# Nanobody mutations against the terminase small subunit

Target, the terminase small subunit: MMASSVKNAVPPGLNLAGIDLWLAIAEERELDAPAKVLLLNACRIADRLDQLDKEIDGRLLSYNQRGDEVINPLISEHRQQYTTLANILSKMGLGELPKAKQEDSRWDELAKKRAERAAKAQNQAV

Starting nanobody, numbered sequentially like the target: EVQLVESGGGLVQAGGSLRLSCVASGIISSYPYMAWYRQPPGNERDWVATITILGTRYADSVKGRFTVSRDNAKNTLYLQMNSLEPEDTATYYCWDFFEEIWGQGTLVTVSS

All structures and outcomes here are computed predictions, and none has been checked by experiment.

## T52→I + I53→F + F97→Y

In the binder's CDR2, T52 and I53 lean on target Y82, and I53 also reaches L89 and L97. In CDR3, F97 rests on target I75. I'd call this mutant a heavy loser for predicted binding, so the starting design stays. No reliable pose emerges. All three side chains grow, which may crowd the interface, but I can't single one out.

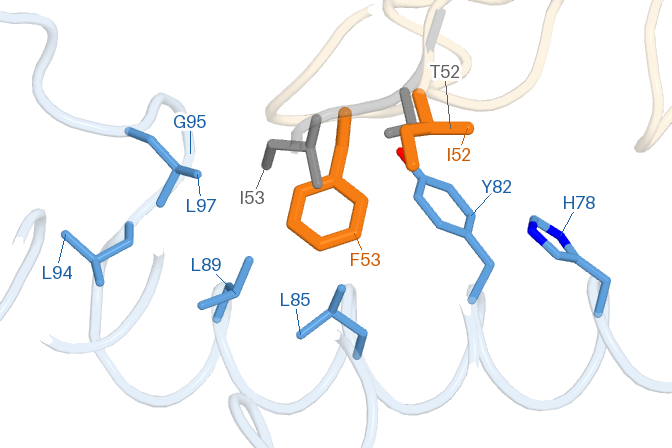
I53→F and T52→I near target Y82, L89 and L97, with old side chains gray, new ones orange and target residues blue. Each close-up shows one of several predicted models, with close polar atoms joined by dashes; the discussion ignores those that don't recur across predictions.

## R57→G

Binder R57, in CDR2, forms salt bridges with target D50 and D53. My read on R57→G is a large loss in predicted affinity. The complex has no convincing arrangement. Glycine removes the positive charge facing an acidic patch and may also loosen the loop.

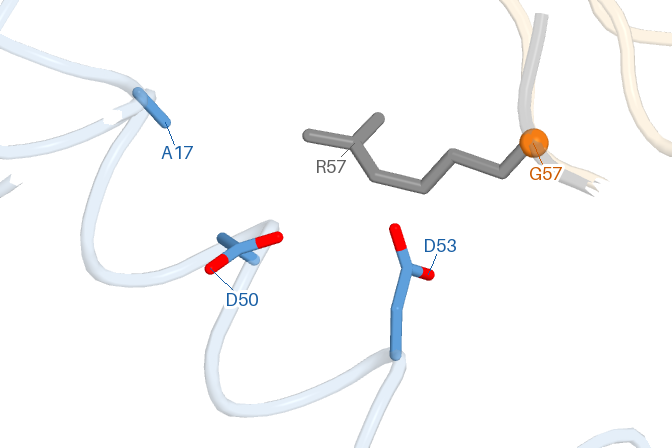
R57→G with target A17, D50 and D53.

## Y33→I + W95→F + F97→S

Binder Y33, in CDR1, lies against target H78, R79 and Y82, hydrogen bonding to H78 and the R79 backbone. In CDR3, W95 touches target L60 and I71, and F97 touches I75. This mutant is predicted to be a worse binder than the best design so far.

It docks differently. I33 meets target L60 and H78, F95 adds L61, and S97 keeps only the backbone hydrogen bond to R79. Losing aromatic cover over R79 and Y82 is one plausible cost.

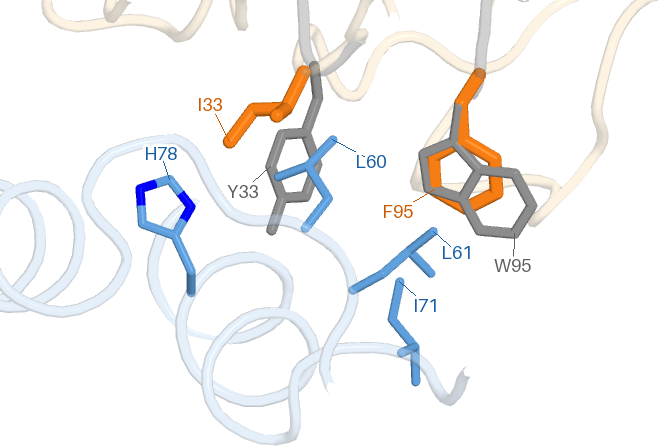
Y33→I and W95→F with target L60, L61, I71 and H78.

## Y33→V + T52→V + F98→L

Binder Y33, T52 and CDR3's F98 all touch target Y82, and the two rings also contact R79. With these mutations in place, the binder is expected to bind far worse. It finds no dependable pose, perhaps because smaller aliphatic groups cannot replace two broad aromatic faces.

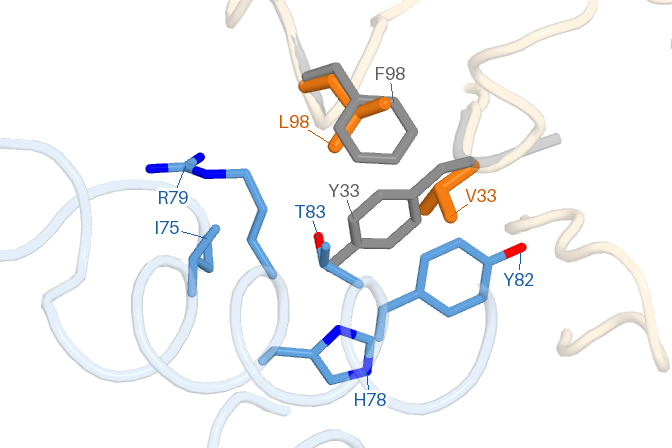
Y33→V and F98→L with target H78, R79 and Y82.

## Y33→D + T52→S + L54→T

Binder Y33 and T52 flank target Y82, while L54, in CDR2, sits among the target's nonpolar L21, A46 and L85. Introducing these mutations sharply lowers predicted affinity. The binder's placement becomes uncertain. Each replacement is smaller and more polar, so together they probably give up too much hydrophobic contact.

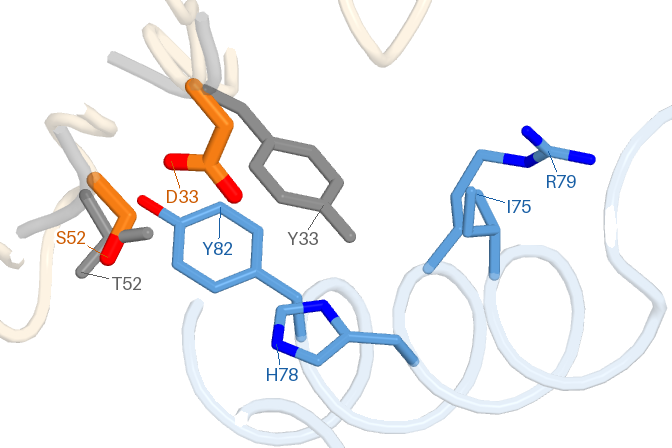
Y33→D and T52→S with target H78, R79 and Y82.

## Y33→A + L54→Y + F98→E

Binder Y33 and F98 cover target R79 and Y82, and L54 occupies the patch around L21. I'd call this set a major loser in the binding prediction. There is no trustworthy pose to inspect. Glutamate could in principle pair with R79, but that would have to offset two lost rings and a bulkier residue at 54.

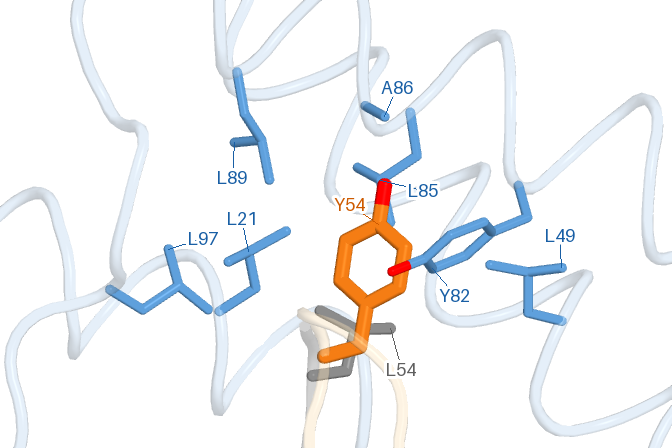
L54→Y with target L21, L49, L85 and L89.

## I53→E

Binder I53 nestles against target Y82, L89 and L97, and its backbone hydrogen bonds to Y82. Here my read is a steep drop in modelled affinity. Docking becomes unreliable. A carboxylate among these leucines would likely shed water without gaining a charged partner.

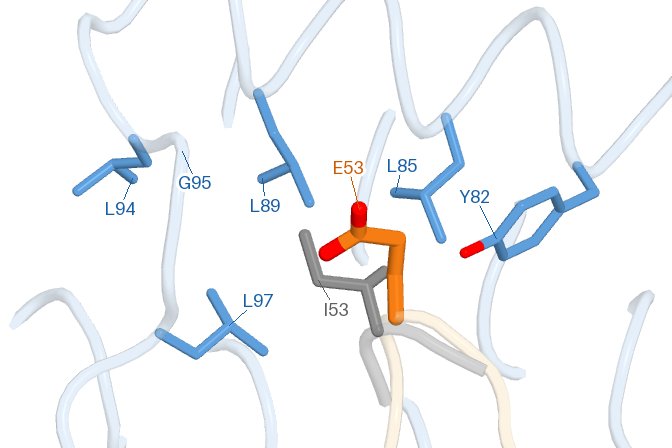
I53→E with target Y82, L89 and L97.

## Y31→L + P32→D + L54→Y

In CDR1, binder Y31 touches target Y82, A86 and G95 and hydrogen bonds to the L94 backbone. The backbone of P32 bonds to target Y82, and L54 contacts L21, A46 and L85. The mutant is modelled as a much poorer binder than the best design so far. No clear pose survives. Replacing proline may relax CDR1, and tyrosine may overfill the site at 54, but the effects can't be separated.

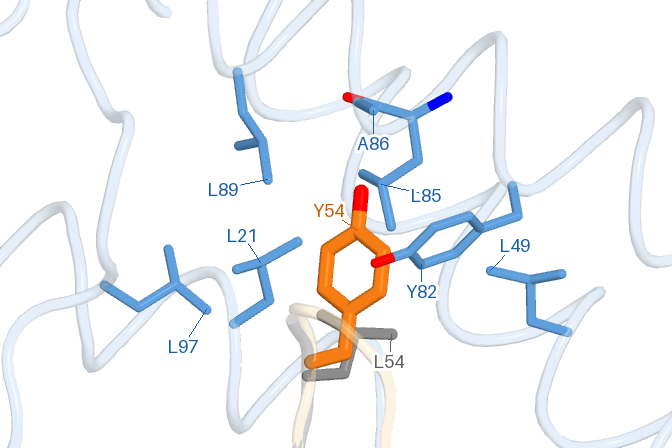
L54→Y with target L21, Y82, L85 and A86.

## P32→F

Binder P32 engages the target through a backbone hydrogen bond to Y82. With phenylalanine there, predicted binding is far weaker, and the pose is unresolved. Phenylalanine still has a backbone carbonyl, so I suspect that proline's shape holds the loop in position, or that the larger ring has no room.

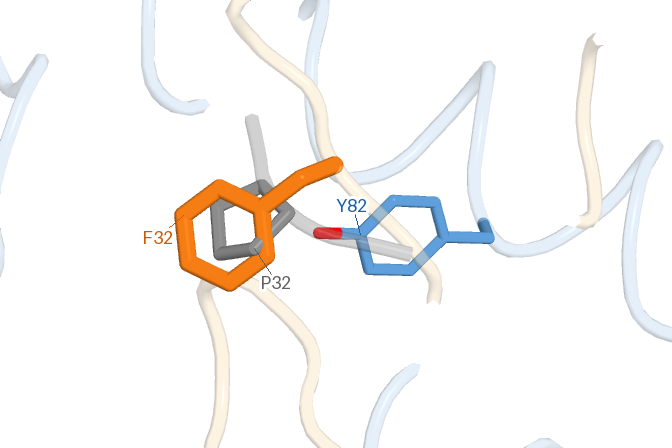
P32→F with target Y82.

## T52→P + I53→T + F97→L

Binder T52 and I53 press on target Y82, with I53 extending to L89 and L97, while F97 meets I75. Introducing this trio greatly reduces computed affinity. No credible complex forms. Proline could distort CDR2 and threonine offers less nonpolar surface, though neither is tested alone.

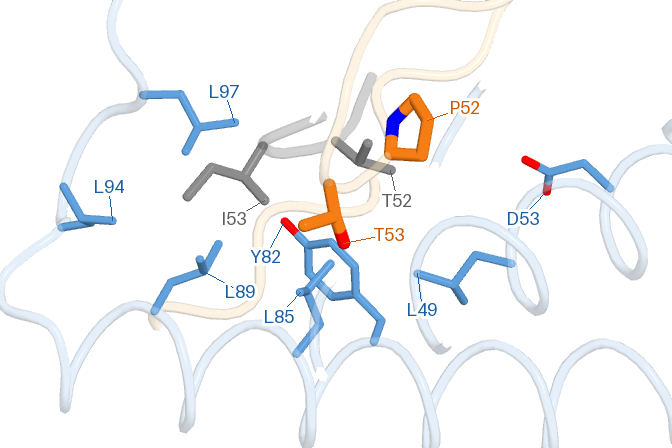
I53→T and T52→P with target Y82, L85, L89 and L97.

## Y31→I + Y33→G + T52→E

Binder Y31, Y33 and T52 surround target Y82, with the tyrosines also reaching A86 and H78, respectively. I'd call this mutant a big loser for predicted binding. Its position on the target is undefined. Removing two rings while adding a charge probably dismantles the seat for Y82.

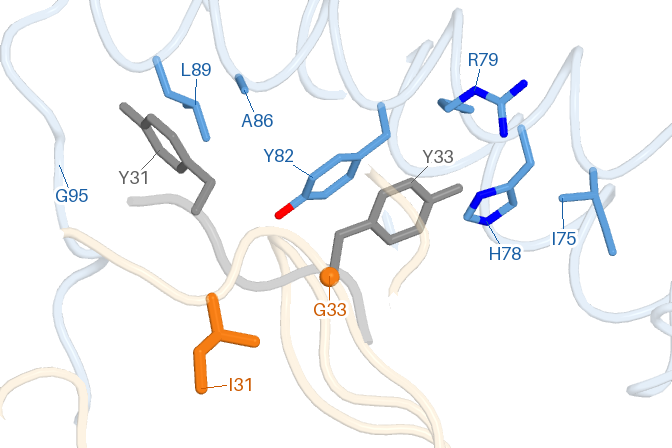
Y31→I and Y33→G with target H78, R79, Y82 and A86.

## L54→D

Binder L54 tucks between target L21, A46 and L85. My read on aspartate here is a large predicted loss in affinity. The binder no longer settles into a clear pose. This single mutation suggests that the hydrophobic patch poorly tolerates a short, charged side chain.

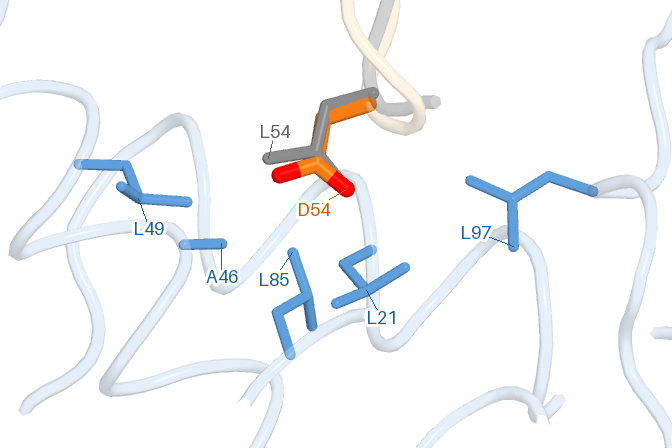
L54→D with target L21, A46, L49 and L85.

## Y33→H

Binder Y33 spans target H78, R79 and Y82, contributing both packing and hydrogen bonds. The histidine mutant is expected to bind much worse than the best design so far. It gives no reliable pose. Histidine is aromatic and can hydrogen bond, but it may be too small and polar to cover this stretch of helix.

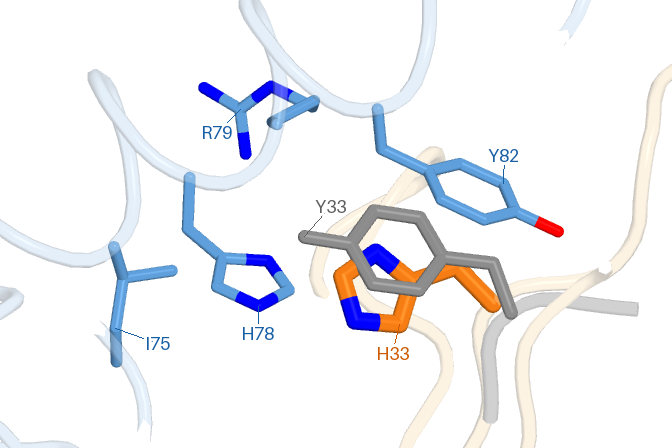
Y33→H with target I75, H78, R79 and Y82.

## Y31→R

Binder Y31 lies over target Y82, A86 and G95 and bonds to the L94 backbone. With arginine in its place, the binder is predicted to bind about the same, and the starting design is kept.

The pose shifts, R31 touches only target A86, and binder F97 loses I75. The contacts don't explain why this costs so little, but the tyrosine appears dispensable.

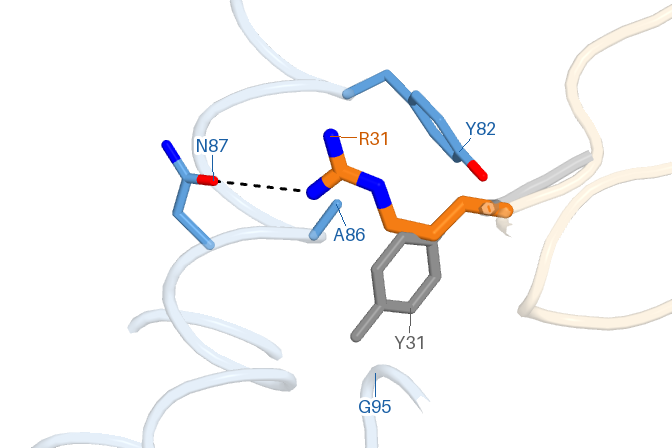
Y31→R with target Y82, A86, N87 and G95.

## Y33→W

Binder Y33 sits along target H78, R79 and Y82, with hydrogen bonds to the first two. Introducing tryptophan greatly raises predicted affinity, and this mutant becomes the best design so far.

W33 gives up those hydrogen bonds but keeps the packing and extends it to target I75. The pose shifts, bringing binder Y37 against target G58, W47 against D57, and R57 against K54. Binder R57 loses its salt bridge to D53, I53 loses target L97, and W95 loses I71. Given the histidine result, I infer that a broad aromatic surface matters more here than hydrogen bonding.

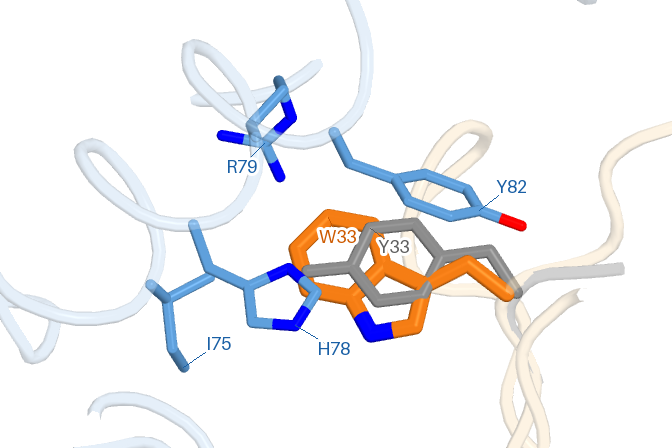
Y33→W with target I75, H78, R79 and Y82.

## S30→V + L54→F + F98→V

In the W33 design, CDR1's S30 only grazes target G95 and E96. Binder L54 contacts target L21, A46, L49 and L85, and F98 lies on R79 and Y82. I'd call this combination a heavy loser for modelled binding. It has no well-defined pose. Phenylalanine may be too large at 54, or valine too small at 98.

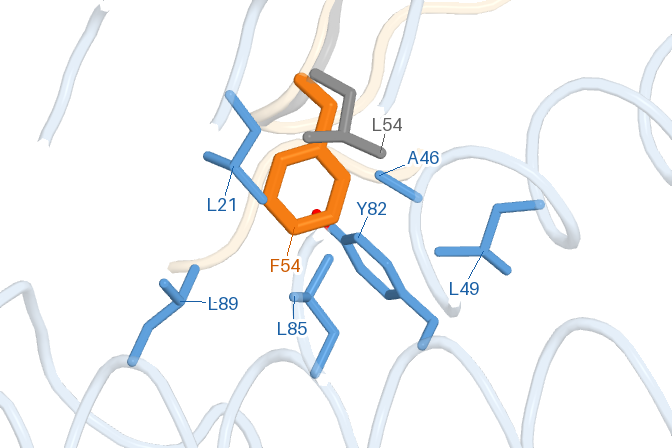
L54→F with target L21, A46, L49 and L85.

## S30→N + Y31→W + F97→H

Still in the W33 design, binder S30 skims target G95 and E96. Y31 touches target Y82, A86, L89, G95 and E96 and bonds to the L94 backbone, while F97 rests on L60 and I75. My read is a clear gain in predicted affinity, and all three mutations are carried forward.

The pose shifts, and N30 hydrogen bonds to the target's G95 backbone. W31 covers Y82, A86, L89 and G95 but drops the L94 bond and the E96 contact. H97 keeps only its backbone bond to R79. The new hydrogen bond and broader ring may outweigh the lost contacts, but no one mutation can take the credit.

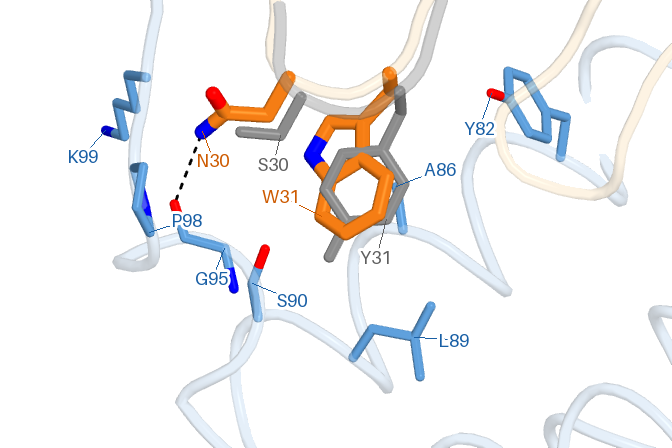
Y31→W and S30→N with target Y82, A86, L89 and G95.

## T52→V

Binder T52 sits against target Y82. The valine mutant is predicted to be a far worse binder than the best design so far, which is retained. No convincing pose remains. Valine is nearly threonine's shape, so the hydroxyl may help organize CDR2, though the contact with Y82 doesn't show this.

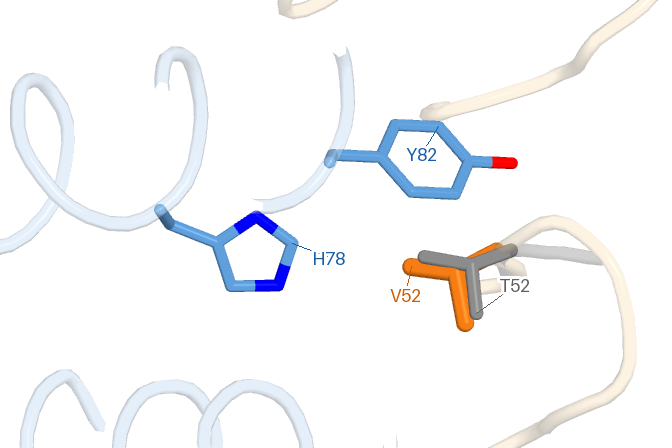
T52→V with target H78 and Y82.

## What this target wants from a binder

The best design overall carries S30→N + Y31→W + Y33→W + F97→H and is predicted to bind far better than the start, with a well-defined interface.

Final sequence: EVQLVESGGGLVQAGGSLRLSCVASGIISNWPWMAWYRQPPGNERDWVATITILGTRYADSVKGRFTVSRDNAKNTLYLQMNSLEPEDTATYYCWDHFEEIWGQGTLVTVSS

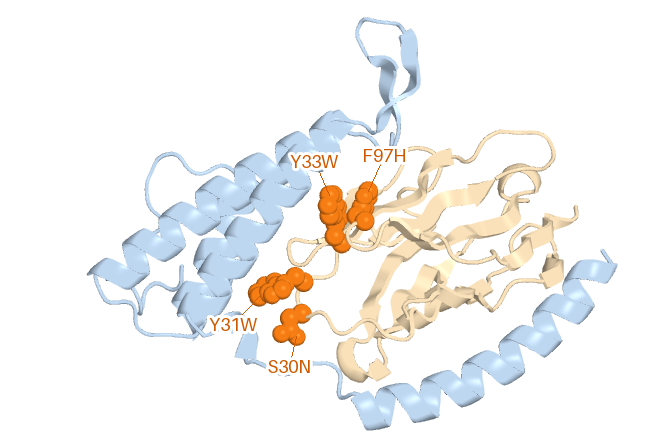
The final complex, with the target pale blue, the binder pale orange and the mutated side chains as orange spheres.

The predictions favor a binder that wraps the target helix around Y82 in large aromatic side chains. Tryptophan at binder position 33, spanning target I75, H78, R79 and Y82, is the one gain traced to a single mutation. W31 and F98 add to that cover, though 31 also tolerates arginine, and N30, W31 and H97 are supported only as a set.

They also favor keeping binder P32 and T52 beside target Y82, aliphatic I53 and L54 against the nonpolar surface, and R57 at the acidic patch, where it now pairs with target D57. Binder E100 pairs with target R79, and Y37, W47, W95 and W102 meet the target's loop from D57 to L60, although none of these five is tested alone.

The changes to avoid, by these predictions, are smaller residues at binder position 33, acids at 53 or 54, glycine at 57, phenylalanine at 32 and even valine at 52. Aromatics at 54 also look risky, but they appear only alongside other mutations.